# Fitting an antibody to the helical surface of YhbY

The surface this antibody covers is made of two helical stretches and the loops beside them, where leucines and valines lie among glutamates, arginines and small polar residues. It belongs to YhbY, a ribosome assembly RNA-binding protein from Nitrosomonas.

Target sequence: MLTITVTQRRELKAQAHALNPIVMIGKSGLSANVVGEIERALSSHALIKIKAQVDDRAARDVVLEEICQLTNAAPVQHVGKVFVIYRPKPEEIEKKLERVPSKKKRPPLRRKRDFQNE

The binder is an antibody Fv, with a heavy chain (HC) and a light chain (LC).

Starting design: VH: QVQLQQSGPRLVRPSQTLSLTCAISGDSVSNKRYLWSWIRQSPSRGLEWLGRTTQGFFLPDDYAVSVKSRITVNPDTSRNQFTLQLNSVTPEDTALYYCARFGLQTKYSPRAFAYWGQGTLVTVSS VL: QSALTQPASVSGSPGQSITISCTGTSSDIGGYNEVSWYQQHPDKAPKVLLYEVSRRPSGVSSRFSGSKSGNTASLTISGLQAEDQADYHCSSLADPDTWVFGGGTKLTVL

A model of the two together, with the target as the first chain:
Amino acid sequence: MLTITVTQRRELKAQAHALNPIVMIGKSGLSANVVGEIERALSSHALIKIKAQVDDRAARDVVLEEICQLTNAAPVQHVGKVFVIYRPKPEEIEKKLERVPSKKKRPPLRRKRDFQNE
Amino acid sequence: QVQLQQSGPRLVRPSQTLSLTCAISGDSVSNKRYLWSWIRQSPSRGLEWLGRTTQGFFLPDDYAVSVKSRITVNPDTSRNQFTLQLNSVTPEDTALYYCARFGLQTKYSPRAFAYWGQGTLVTVSS
Amino acid sequence: QSALTQPASVSGSPGQSITISCTGTSSDIGGYNEVSWYQQHPDKAPKVLLYEVSRRPSGVSSRFSGSKSGNTASLTISGLQAEDQADYHCSSLADPDTWVFGGGTKLTVL
Repeated sequence: MLTITVTQRRELKAQAHALNPIVMIGKSGLSANVVGEIERALSSHALIKIKAQVDDRAARDVVLEEICQLTNAAPVQHVGKVFVIYRPKPEEIEKKLERVPSKKKRPPLRRKRDFQNE
Repeated sequence: QVQLQQSGPRLVRPSQTLSLTCAISGDSVSNKRYLWSWIRQSPSRGLEWLGRTTQGFFLPDDYAVSVKSRITVNPDTSRNQFTLQLNSVTPEDTALYYCARFGLQTKYSPRAFAYWGQGTLVTVSS
Repeated sequence: QSALTQPASVSGSPGQSITISCTGTSSDIGGYNEVSWYQQHPDKAPKVLLYEVSRRPSGVSSRFSGSKSGNTASLTISGLQAEDQADYHCSSLADPDTWVFGGGTKLTVL
């Protein structure tokens, strides 16, 4: 599980506000496919939003922890049935060695689509 | 270097239980990154995934629908191995049986069956 | 009666390119990007060539490439060599979290 500072977490929460979920976890919970989707999503986007359709809050907390342990990601937020997680890409790590990273990309937030720009 | 070494009987009578063992070296059956799997091969059906076991907290053991009522795959952490038990076998269960490791995370291993045992040809016959 | 459909055989001459198809449904190839390809020589265990549709493990030649469109995945072998003569199997993750395989394709190098 990746560790981030309180300041980083606050910044990542703000960045995540405009994101749409790009991974869905059904009522059955994790699967081999879902783990693969999360891994691919983190490789592409570093900061992702996940919709978790697990009704019990305590069970959702355990799912979030397991995801972050498996993927070496940081938990950023758990609000309702939505997770936000973060894992820096190799190029973002290099930028971090020079300055504080900022993922200031404007996603194409179009009403016709409800997914993050990939 | 990861290696999978199979053992078990090569002849089983109809209605009995087929039991096979896959010993792991260079890795641990307790590693949550992997699905420890059984796959069989026959001329009539080709390769057929049978099932898996894993130590992942929310990734349960799972089995192919065709064998789900008769199959169990179990880890043995003390011996660093996993087993296949297939109950009530018939001649249709005659096949070359493989154990294999599936990687859950591309960072550590391909998301594929990248490591295979040597295979055990099992005949179900009177 | 494998879950995925492959041609039974394909042939080519050294230096040519060949393509092997693997057709499934929306419940496997069409629904997931978890297609793998395996090469199997006689009396040997399968060896993974590709995973996640088009990714090559370390040590696999760039002559092997993969793609998919809809419910059909394809393996292409360029610069065909005698050592490529083998059986080729496709696989996919399938609903509800199982794996399915094709029936296999025997490649003959002429």

Numbering is sequential along each chain. Every structure and binding outcome here comes from computation, and none has been measured. Each mutant is built on the best design so far and compared with it.

At the start, CDR-H2 rests on the target's Leu30, Val62 and Glu66, while CDR-H3 reaches from Ala32 to Leu70. The light chain covers target residues Ser31 to Asn33 and pairs with Arg40.

## HC Lys107 to Gln

Changing HC Lys107 to Gln, in CDR-H3, gives a large predicted gain. The lysine only grazes the target's Glu39 and Asn72, whereas glutamine hydrogen-bonds to Asn72 and lies against Arg87. Nearby, HC Gln105 and Thr106 engage target Glu39, and HC Arg33 meets target Leu70.

A neutral amide probably sits more comfortably beside an arginine than another positive charge does. Gln107 is carried forward.

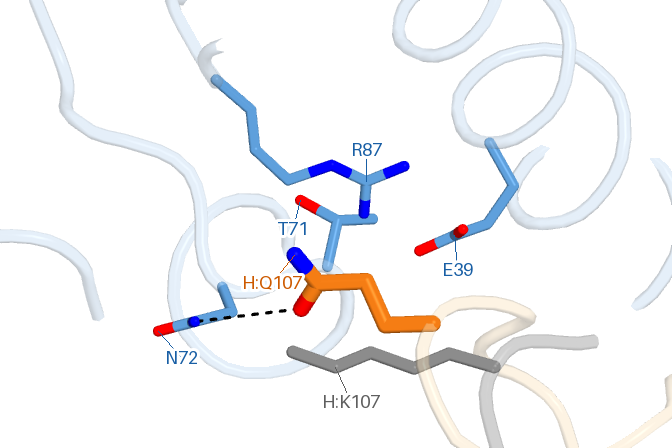
HC Lys107 to Gln, with the old side chain gray, the new one orange, and target Glu39, Thr71, Asn72 and Arg87 blue. Throughout, dashed lines are the polar contacts of just the one model drawn; the discussion ignores those that don't recur across predictions.

## HC Phe57 to Lys

The HC Phe57 to Lys mutant comes out behind in the prediction. This CDR-H2 position loses its backbone hydrogen bond to target Glu66, and the lysine scarcely reaches Val62. The binder shifts, so that HC Gln105 gains contact with target Leu70 as HC Arg33 loses it.

Since the missing bond comes from the backbone, the trouble may be how the loop settles in this particular design. The substitution is dropped.

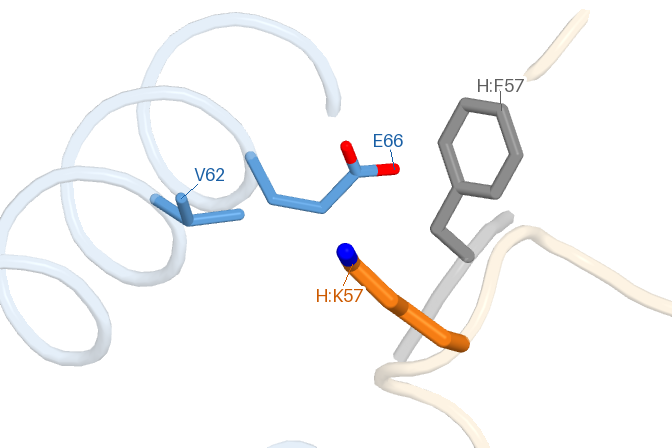
HC Phe57 to Lys, beside target Val62 and Glu66.

## HC Arg33 to Phe and LC Asp97 to Leu

Together, HC Arg33 to Phe and LC Asp97 to Leu are predicted to impair binding severely. Arg33, in CDR-H1, hydrogen-bonds to the backbone of target Gln69 and leans on Leu70. Asp97, in CDR-L3, sits against target Ser31 and Ala32 and bonds to the backbone of Ala32 and Asn33.

Neither hydrophobic replacement can make those side-chain bonds. However, the mutant cannot be placed reliably on the target, and the blame cannot be divided. Both substitutions are discarded.

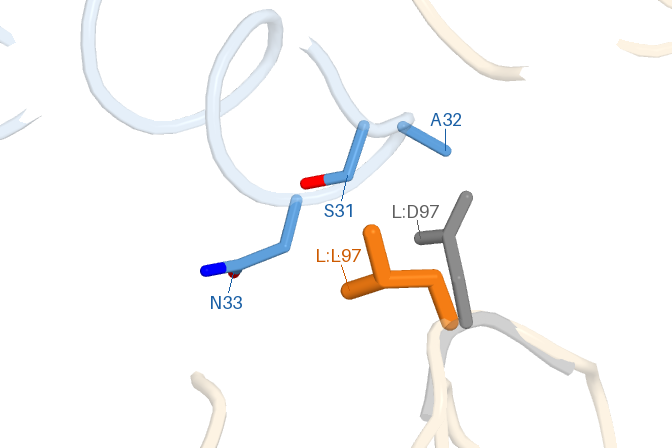
LC Asp97 to Leu, overlaid on the earlier design's pose, with target Ser31, Ala32 and Asn33.

## HC Phe58 to Asn

For HC Phe58 to Asn, the predicted effect is strongly negative. The CDR-H2 phenylalanine nestles against target Leu30 and Val62 while its backbone bonds to Glu66. With asparagine, no dependable binding arrangement emerges. A small polar group is probably a poor cover for this hydrophobic patch, and Phe58 stays.

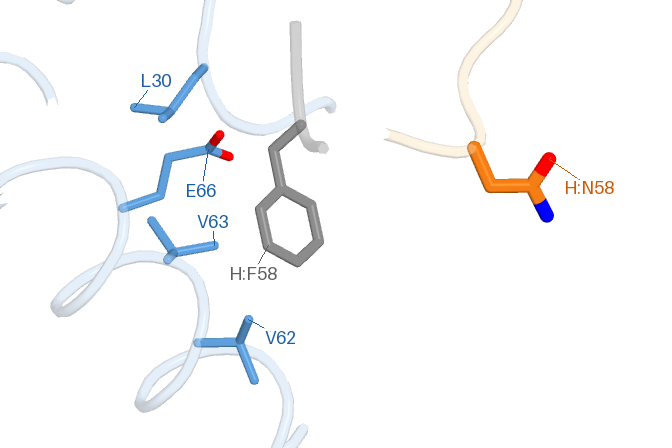
HC Phe58 to Asn, superimposed on the earlier pose, with target Leu30, Val62, Val63 and Glu66.

## HC Arg33 to Asn

Switching HC Arg33 to Asn leaves predicted binding about level. Asparagine gives up the bond to the target's Gln69 backbone and only brushes Leu70. Other contacts are traded: HC Phe58 and Leu104 pick up target Leu70, for example, while HC Lys32 lets go of target Gln69.

The arginine's contacts therefore seem dispensable here. With no advantage to the mutant, Arg33 remains.

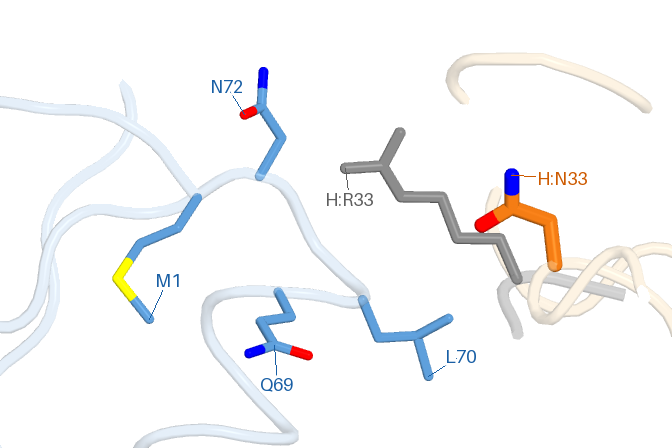
HC Arg33 to Asn, with target Met1, Gln69, Leu70 and Asn72.

## HC Arg111 to Thr

HC Arg111 to Thr brings a large predicted loss. This CDR-H3 arginine hydrogen-bonds to the backbone of target Ala32 and lies across Gly36. It is also close to target Arg40, so removing its charge might look helpful.

Yet the mutant's position on the target is uncertain. Arginine's long reach and polar tip may be worth more than any repulsion costs, and it is retained.

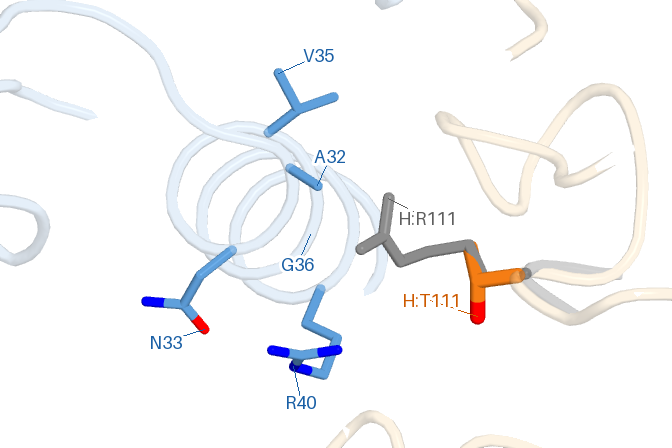
HC Arg111 to Thr, laid onto the earlier pose, with target Ala32, Asn33, Val35, Gly36 and Arg40.

## LC Asp97 to Ile

Changing LC Asp97 to Ile is predicted to impair binding. The hydrogen bonds to the target backbone at Ala32 and Asn33 disappear, and the binder sits differently, with isoleucine against target Ala32, Val35 and Leu70. Hydrophobic contact apparently cannot replace a polar anchor that helps orient the antibody. Asp97 stays.

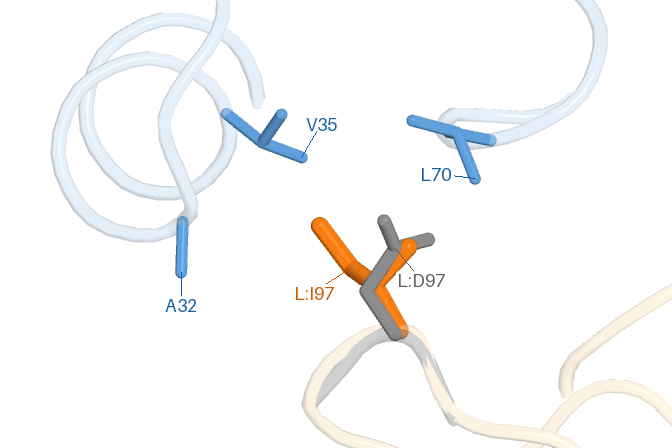
LC Asp97 to Ile, with the old binder laid onto the new pose, near target Ala32, Val35 and Leu70.

## HC Thr106 to Arg and LC Glu34 to Gln

The mutant combining HC Thr106 to Arg with LC Glu34 to Gln comes out far behind in the prediction. Thr106, in CDR-H3, bonds to target Glu39 through both backbone and side chain. Glu34, in CDR-L1, forms a salt bridge with target Arg40.

Arginine might crowd the first site, and glutamine removes a charge from the second. The modelled complex is too uncertain to confirm either idea, and neither substitution is kept.

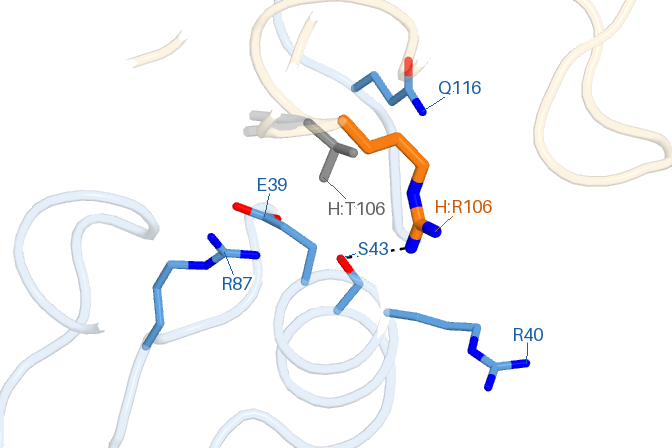
HC Thr106 to Arg, with target Glu39, Arg40, Ser43, Arg87 and Gln116.

## LC Glu34 to Gln

On its own, LC Glu34 to Gln also causes a large predicted loss, again without a trustworthy pose. Glutamine has nearly the shape of glutamate but cannot form the salt bridge to target Arg40, which suggests that the charge matters.

This substitution could account for the previous result, leaving the effect of HC Arg106 unknown. Glu34 is retained.

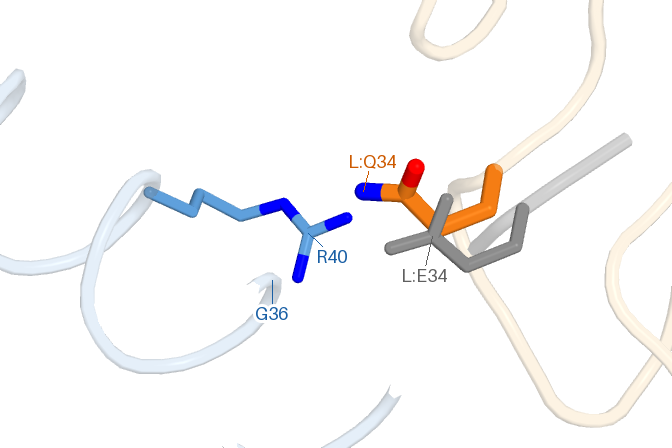
LC Glu34 to Gln, beside target Gly36 and Arg40.

## HC Arg111 to Leu and LC Asp97 to Ser

The predicted effect of pairing HC Arg111 to Leu with LC Asp97 to Ser is sharply negative. Both original residues hydrogen-bond to the backbone of target Ala32. Leucine's side chain cannot do so, and serine is shorter than aspartate and uncharged.

The mutant has no well-defined placement, and either substitution or both could be responsible. The pair is set aside.

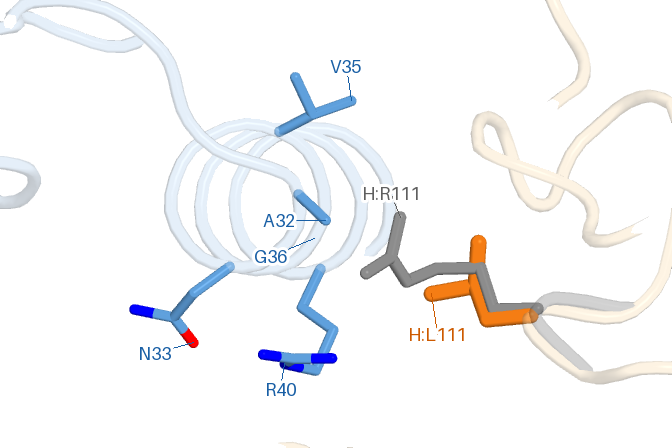
HC Arg111 to Leu, overlaid on the earlier pose, with target Ala32, Asn33, Val35, Gly36 and Arg40.

## HC Gly56 to Leu and HC Tyr108 to Asp

With HC Gly56 to Leu and HC Tyr108 to Asp, the design comes out ahead in the prediction. In CDR-H2, glycine hardly meets target Glu66, while leucine fits against both Glu66 and Leu70. HC Phe58 gains a backbone-to-backbone hydrogen bond with target Leu30, although LC Asp97 loses its bond to target Asn33.

Position 108, in CDR-H3, makes no lasting target contact with either side chain. Leucine's packing is a plausible explanation, but neither substitution is tested alone. Both are carried forward.

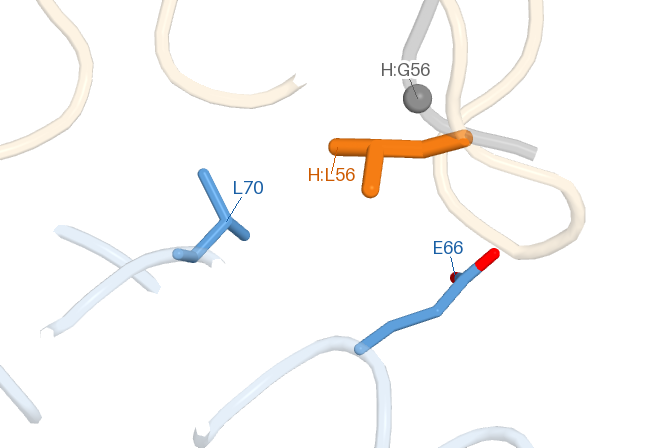
HC Gly56 to Leu, with target Glu66 and Leu70.

## HC Arg33 to Asp and HC Gln107 to Lys

Combining HC Arg33 to Asp with HC Gln107 to Lys produces a large predicted loss. In the best design so far, Arg33 only skims target Gln69 and Leu70, while Gln107 rests on target Arg87.

Restoring a positive charge there may be costly, in keeping with the first mutant. The aspartate could also contribute, and there is no reliable pose to inspect. Neither substitution is adopted.

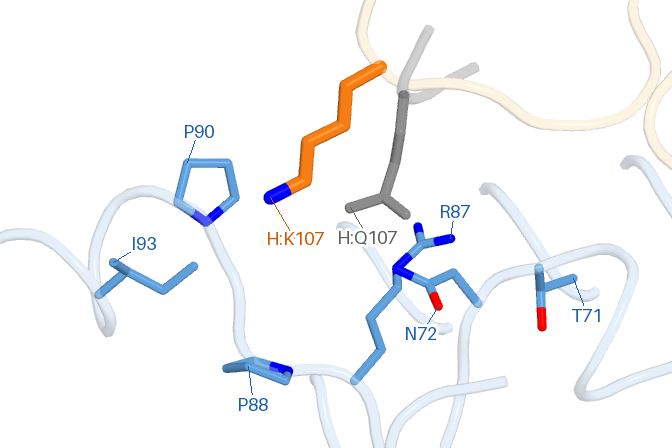
HC Gln107 to Lys, laid onto the earlier pose, with target Thr71, Asn72, Arg87, Pro88, Pro90 and Ile93.

## HC Phe57 to Lys

Made in the design that now carries HC Leu56 and Asp108, HC Phe57 to Lys is predicted to improve binding. This time lysine preserves the backbone hydrogen bond to target Glu66 and adds packing against Val62, though LC Glu52 loses some contact with target Arg40.

Perhaps the neighboring Leu56 steadies the loop enough for lysine's hydrocarbon stem to lie on the helix. The same substitution can have opposite effects in different backgrounds, and here Lys57 is kept.

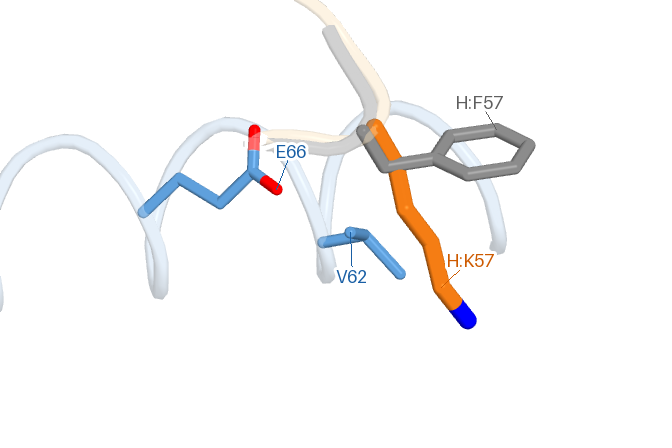
HC Phe57 to Lys, shown with target Val62 and Glu66.

## LC Asp97 to Phe

LC Asp97 to Phe comes out far behind in the prediction. The bond to the target's Ala32 backbone is lost, and the antibody takes another pose, with the ring against target Leu30, Ser31, Ala32, Val35 and Leu70. As with isoleucine, broader packing seems a poor trade for the polar anchor, so Asp97 remains.

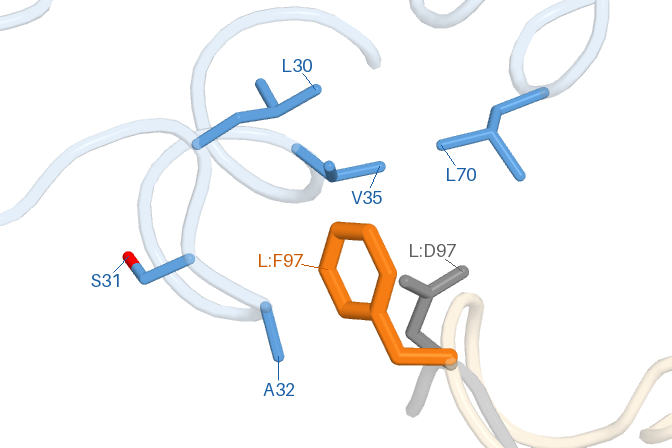
LC Asp97 to Phe, with the old binder laid onto the new pose, near target Leu30, Ser31, Ala32, Val35 and Leu70.

## The best design overall

The top-ranked design carries HC Gly56 to Leu, Phe57 to Lys, Lys107 to Gln and Tyr108 to Asp, with the light chain unchanged. It comes out far ahead of the start in the prediction, and its interface is modelled with confidence.

Final design: VH: QVQLQQSGPRLVRPSQTLSLTCAISGDSVSNKRYLWSWIRQSPSRGLEWLGRTTQLKFLPDDYAVSVKSRITVNPDTSRNQFTLQLNSVTPEDTALYYCARFGLQTQDSPRAFAYWGQGTLVTVSS VL: QSALTQPASVSGSPGQSITISCTGTSSDIGGYNEVSWYQQHPDKAPKVLLYEVSRRPSGVSSRFSGSKSGNTASLTISGLQAEDQADYHCSSLADPDTWVFGGGTKLTVL

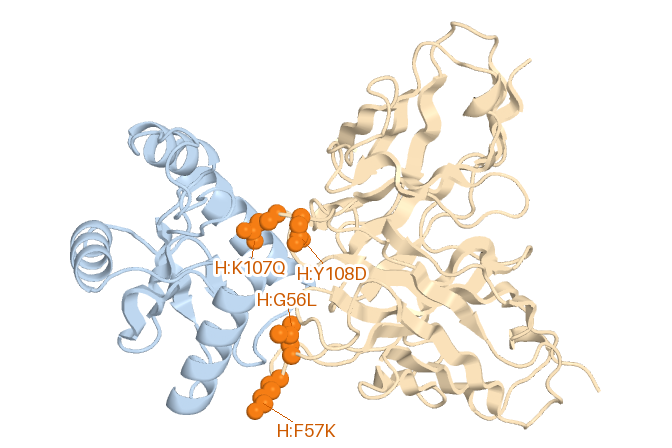
The final complex, with the target pale blue, the binder pale orange and side chains that differ from the start as orange spheres.

## What this target wants from a binder

The predictions favor hydrophobic cover over target Leu30, Val62 and Leu70, supplied by HC Phe58 and by HC Leu56, Leu59 and Leu104. Lysine at HC 57 helps only in the design that also has Leu56 and Asp108.

Around that patch, they favor specific polar partners. Target Arg40 pairs with acidic LC Glu34, supported by LC Glu52. The target backbone at Ala32 takes hydrogen bonds from LC Asp97 and HC Arg111. Near target Glu39 and Arg87, neutral hydrogen-bonding residues such as HC Thr106 and Gln107 fit well.

The substitutions to avoid, on these predictions, are a small polar residue at HC 58, lysine at HC 107, a short side chain at HC 111, loss of the charge at LC 34, and a bulky hydrophobe at LC 97, however much extra contact it appears to offer.